The starting design was a 119-residue nanobody (VHH), modelled against a patch of helices and loops on a bacterial Rrf2 family transcriptional regulator. All structures and outcomes described here were predicted by computation, and none was tested experimentally.

Target sequence: MKMSSKARYGLYVAVELAKRYDGGEYVNVAQLAQATGVTEKYLEQIIALMKKGNLVTSTRGANGGYKLADEPQNMTVGQILRAVEDNLEIVDCINKDCGHRCNCVSHNLWQHLYTHINEYLDTISLQHLCEDNL

Starting nanobody: QVQLQESGGGLVQSGGSLRLSCAASRNILDLNIMGWYRQAPGNQRELVASISRNGLTYYVDSVKGRFTISRDIAENTVYLQMNSLNPEDTAVYYCKGLEVRKTSKDKYWGKGTQVTVSS

Predicted complex (target, then binder):
């Protein structure tokens, strides 16, 4: 299993915003690109997904930018990853008909694994992730 | 909906200890993360410690080594053991729970318990 670039950089964005949350800062995409080393164009795609998922808020103007929609302790890694990844699908058949559903012993296994992964990721707040002490 | 009730606050001298309890009206394993916040006069409410459903703990730097969060699942109770208290720990302490669903989250707060540390 391999995490995508969207998942990795989605977490980078979330952590950067979390670090600056208590200061009340709005962070523009240029600042995020500088902090993460990722192009502004790609970050804009990730931020659009996070905004659609109500994980960030924005403000307009010369000092505009993005901020987490809630305190970092009230936001989880699972919420971030589901917004930037298609619901964290781990195999093709989790939410799709693969044509071998009948008597597919492995489907039940993958469904349970999927459930455990989401449950685990929803126990990790952005605050925990910022502290680098999992 | 979850009701949270704190207890165990009070007056203690510097260097002393207190144990806070947070009783929940529902199975605490229904909550993804539970924790303690505190609010001193004139300050914003701040996180102190948390414990996730799978047992992961977090502490802010100012309380590391002095405070311990724990739980008793059978009693639906979360605890905060506070040792080596100093006057800067004086605050109202709040229990909080976070429930995360696919499309929503809910935050539950207790009413708070006063902790006063005299010099």

Residues are numbered sequentially along each chain, not by an antibody scheme. In CDR1, N32 rested on target D122, and I33 on target T123 and S125. In CDR2, S52 and N54 also met target T123, S50 hydrogen-bonded to target Q73 and H128, and Y58 lay across target Q127, H128 and E131. Framework L47 touched target Q73. In CDR3, K96 and L98 engaged target N74, V100 sat against target Q79 and D122, and K105 and K107 both formed salt bridges with target D70.

The first design introduced R53S and K105A into the nanobody, and the modelled interface improved. R53 had only grazed target E119 and T123, and serine still brushed the latter. A105 gave up the salt bridge to target D70 and a hydrogen bond to the backbone of target N74, so neither appeared essential. Meanwhile, binder S52 gained a hydrogen bond to the backbone of target T123, and binder L56 settled on target H128. Trimming the long side chains may have let CDR2 seat better, although neither substitution was tested alone. This design became the parent sequence.

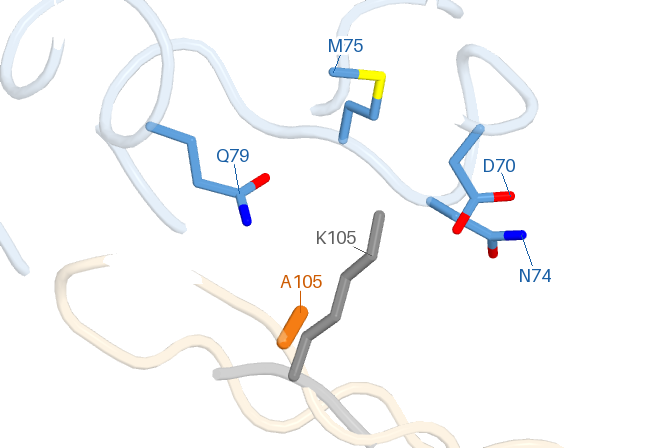
K105A beside target D70, N74, M75 and Q79, with the old side chain gray, the new one orange and target residues blue. The close-ups each come from a single predicted structure, whose polar contacts are dashed; the text goes by what most predictions agree on, which may be fewer bonds.

S52L with A105T scored far below the parent sequence, which was kept. The variant could not be placed reliably on the target, so its new contacts were unknown. Leucine lacks the hydroxyl with which S52 had bonded to the backbone of target T123, and it needs more room. That was a plausible cause, though threonine also added bulk where A105 had skimmed target Q79.

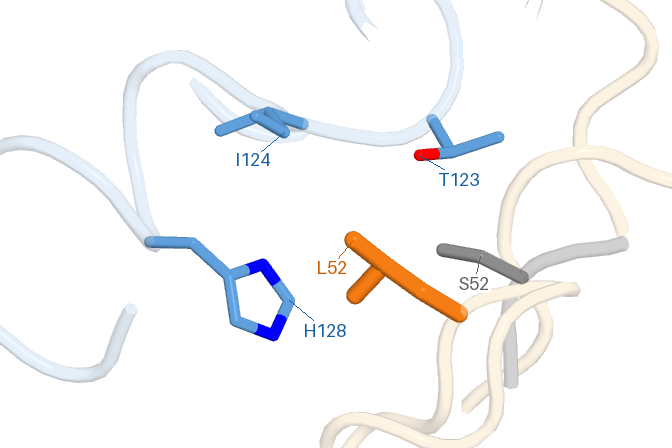
S52L with target T123, I124 and H128.

Combining L56Q and K96S brought a large predicted loss and left the binding mode uncertain. L56 had offered a nonpolar surface to the ring of target H128, and K96 had hydrogen-bonded to target N74. Glutamine is more polar than leucine and serine has far less reach than lysine, so either contact, or both, may have suffered.

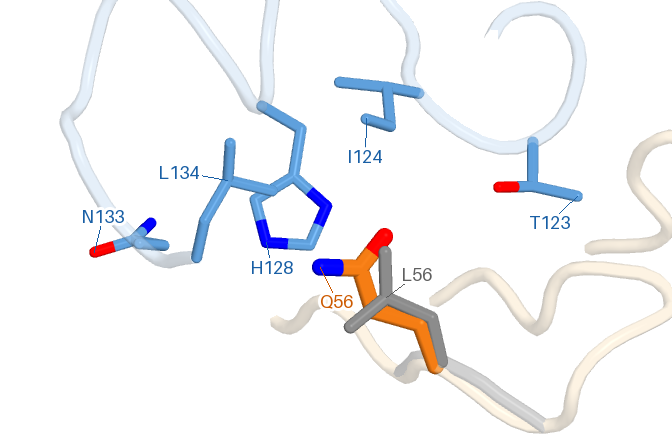
L56Q laid onto the parent's pose, near target T123, I124, H128, N133 and L134.

With N54S and K102G, the modelled interaction was essentially unchanged, and the pair was not adopted. N54 had packed against target T123 and hydrogen-bonded to it, whereas serine hardly reached it, and the bond from binder S52 to that residue's backbone disappeared too. G102 preserved the hydrogen bond to target R82, which came from the binder's backbone and needed no lysine side chain.

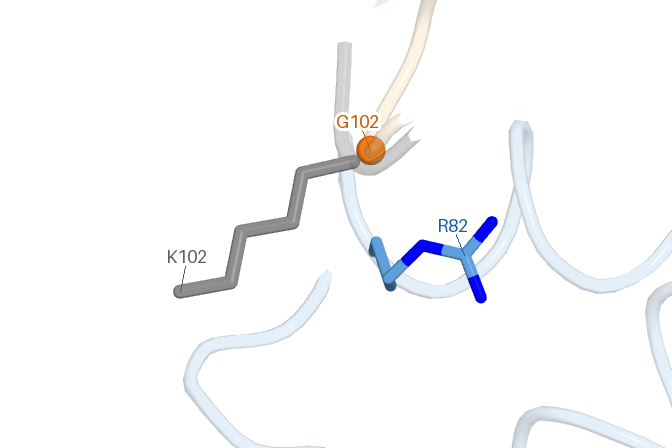
K102G next to target R82.

The next design paired N54G with V100I, and the modelled interface deteriorated sharply, leaving no dependable pose. Glycine removed the side chain that had bonded to target T123, while isoleucine enlarged the one against target Q79 and D122. Since a shorter residue at position 54 had been tolerated alongside K102G, crowding at position 100 was a reasonable suspect, but glycine could also have loosened CDR2.

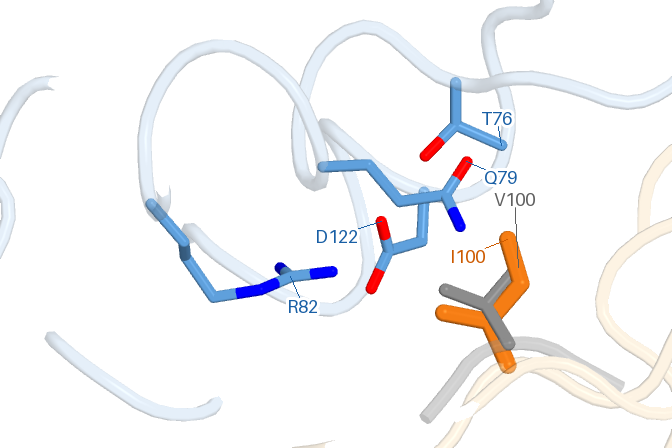
V100I superimposed on the parent's pose, with target T76, Q79, R82 and D122.

S52H and L56Y together made the modelled interaction much weaker. Both put aromatic rings into CDR2, where a small serine had bonded to the backbone of target T123 and a leucine had leaned on target H128. The rings may have been too large for that space, though no trustworthy arrangement emerged to show it.

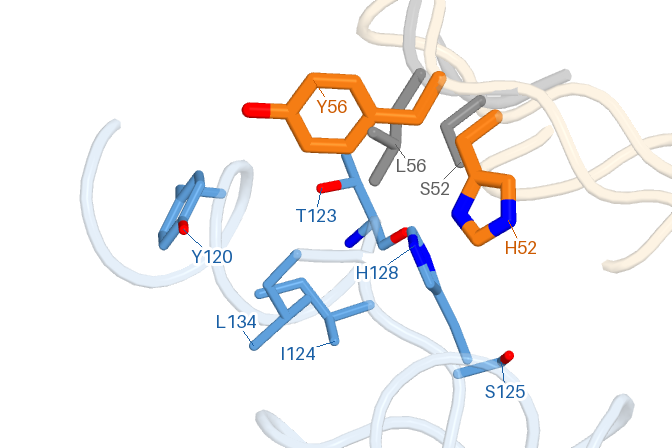
S52H and L56Y among target Y120, T123, I124, S125, H128 and L134.

I33V with T57V produced a large predicted loss, and the nanobody's position became unclear. I33 had covered target T123 and S125, and valine, one carbon smaller, may have fallen short of them. T57 had made only glancing contact with target H128, so losing its hydroxyl might have mattered more to the binder's own loop. The old contacts did not readily explain so large an effect.

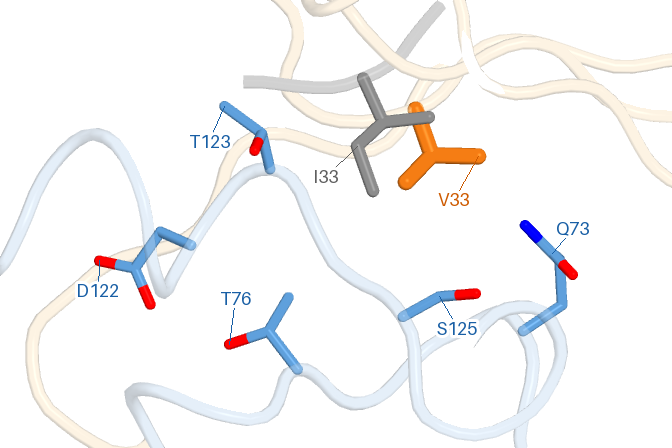
I33V with target Q73, T76, D122, T123 and S125.

The design carrying Y58R and R101V scored about level with the parent sequence and was not carried forward. Y58 had spread over target Q127, H128, E131 and N133, with a hydrogen bond to the glutamate. Arginine kept the contact with target H128 and formed a salt bridge with target E131, perhaps making up in charge pairing what it lost in packing. R101 had only brushed target R82, and valine made no lasting contact, while binder T103 now packed against that arginine.

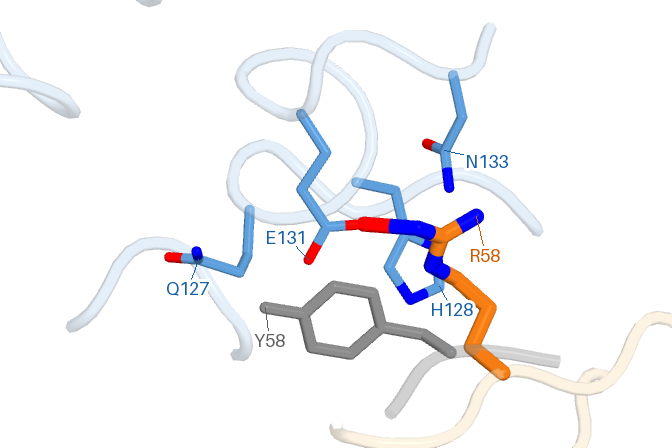
Y58R facing target Q127, H128, E131 and N133.

When S52A was paired with V100R, the modelled interface deteriorated severely, with no convincing placement on the target. Alanine removed the hydroxyl that had bonded to the backbone of target T123. Arginine put a long, charged side chain where V100 had fitted against target Q79 and D122. It could in principle pair with the aspartate, but its bulk or repulsion from nearby target R82 may have outweighed that. Either substitution could have been responsible.

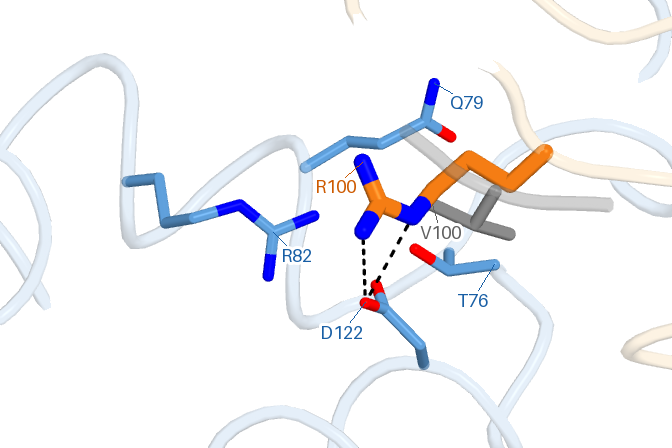
V100R near target T76, Q79, R82 and D122.

K102G combined with S104G gave a predicted gain. G102 again kept the backbone hydrogen bond to target R82. Where S104 had scarcely met target Q79, G104 bonded to it through the backbone, and binder T103, between the two glycines, gained packing on target R82. Glycine allows backbone angles that other residues disfavor, which may have let this stretch of CDR3 lie closer. The new bond pointed to S104G, but K102G had never been tried alone and could have contributed. Both joined R53S and K105A in the new parent sequence.

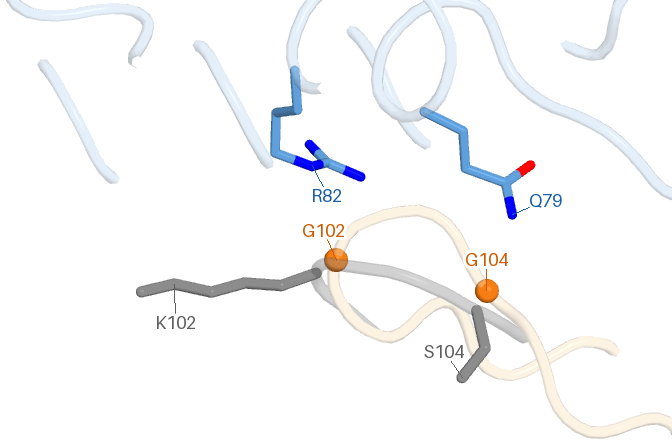
K102G and S104G alongside target Q79 and R82.

V100Y with T103S scored far below this new parent sequence, and its pose was unresolved. Tyrosine was another larger replacement for the valine against target Q79 and D122, again suggesting limited room. T103 had nestled among target G53, L55, R82 and A83, and serine lacks its methyl group, so lost packing was also possible.

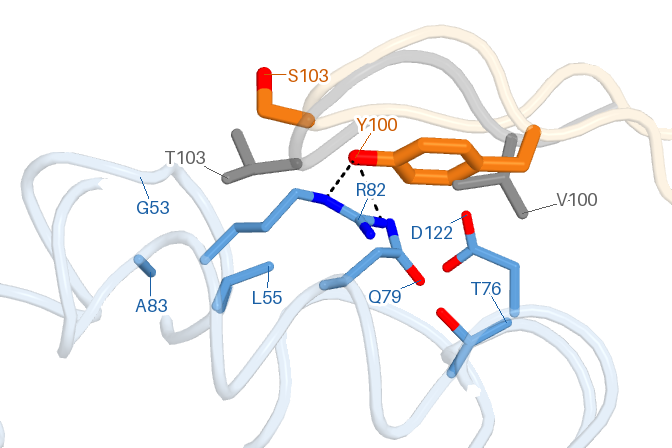
V100Y and T103S with target G53, L55, T76, Q79, R82, A83 and D122.

In CDR1, N32D and I33V left the modelled interaction far weaker and its geometry in doubt. Aspartate placed a negative charge where N32 had rested on target D122, inviting repulsion. Valine again shortened the side chain covering target T123 and S125. Both designs containing I33V fared badly, though neither isolated it.

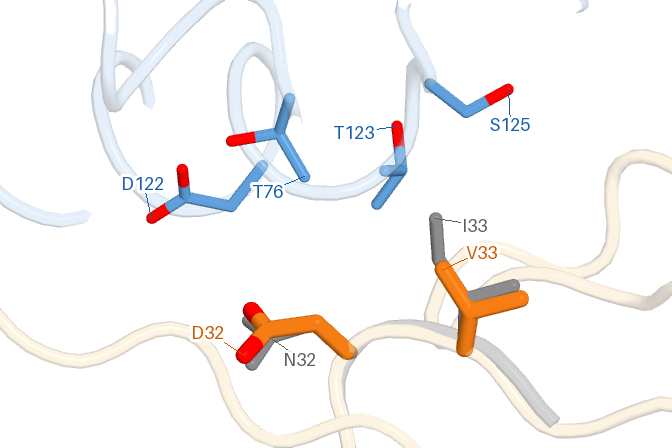
N32D and I33V overlaid on the parent's pose, beside target T76, D122, T123 and S125.

L31F together with N54S led to a predicted loss. Neither leucine nor phenylalanine at position 31 held a contact with the target. S54 once more gave up asparagine's hydrogen bond and most of its contact with target T123, and binder S52 lost its bond to that residue's backbone. The same losses had been tolerated alongside K102G, so the contacts alone did not explain the difference.

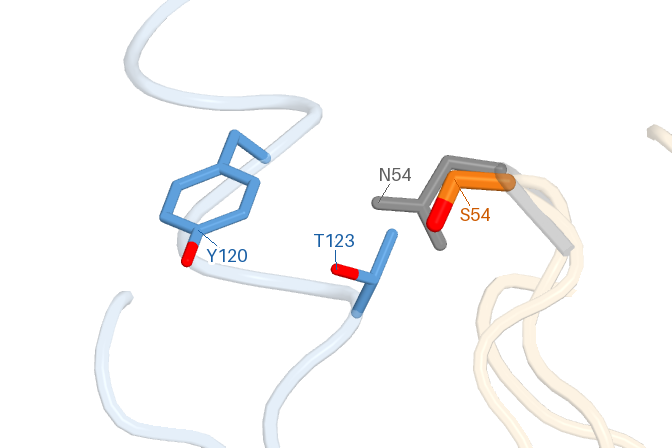
N54S close to target Y120 and T123.

With L56P and T103S, the modelled interface deteriorated greatly. Proline lost leucine's contact with target H128 and may also have strained CDR2. S103 retained the backbone hydrogen bond to target Q79, but lost both threonine's bond to the backbone of target G53 and its packing against target G53, L55, R82 and A83. The methyl group may have filled that hollow and held the hydroxyl in place, though each substitution's share was unknown.

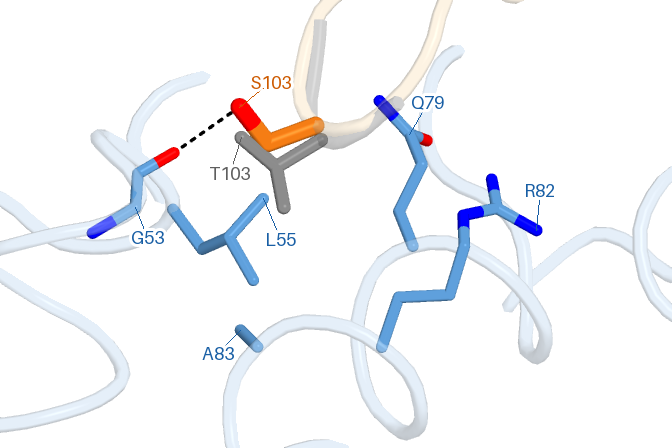
T103S amid target G53, L55, Q79, R82 and A83.

L56R and T103H resulted in a large predicted loss, without a credible binding mode. Arginine brought charge and length to the leucine's place on target H128, and histidine was probably too big for the hollow threonine had occupied. Their effects could not be separated.

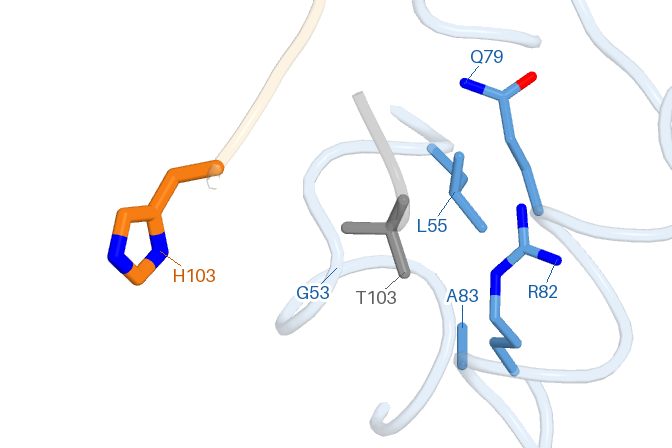
T103H mapped onto the parent's pose, with target G53, L55, Q79, R82 and A83.

The best design overall carried R53S, K102G, S104G and K105A. It scored far above the starting design, and its interface was predicted with moderate confidence.

Final nanobody: QVQLQESGGGLVQSGGSLRLSCAASRNILDLNIMGWYRQAPGNQRELVASISSNGLTYYVDSVKGRFTISRDIAENTVYLQMNSLNPEDTAVYYCKGLEVRGTGADKYWGKGTQVTVSS

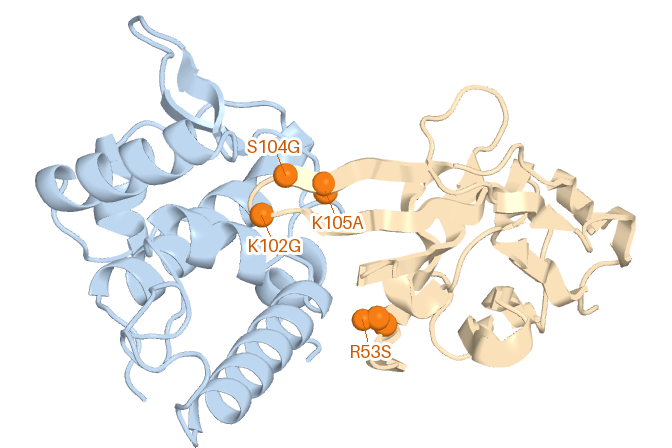
The final complex, with the target pale blue, the nanobody pale orange and the side chains changed from the start as orange spheres.

The predictions favored a binder with a compact CDR3: threonine at 103 against target G53, L55, R82 and A83, flanking glycines bonding through their backbones to target R82 and Q79, and a small valine at 100. Around target T123 they favored isoleucine at 33 and hydrogen bonds from S52 and N54, with leucine at 56 on target H128. Position 58 appeared to accept tyrosine or arginine facing target E131, and small residues suited 53 and 105. The best design also kept K96 and L98 on target N74, and K107 paired with target D70. Since substitutions always came in pairs, these preferences remained inferences. The predictions argued against extra bulk at 52, 100 or 103, trimming 33 or 103, replacing L56 with polar, aromatic or proline residues, and placing a negative charge at 32 opposite target D122.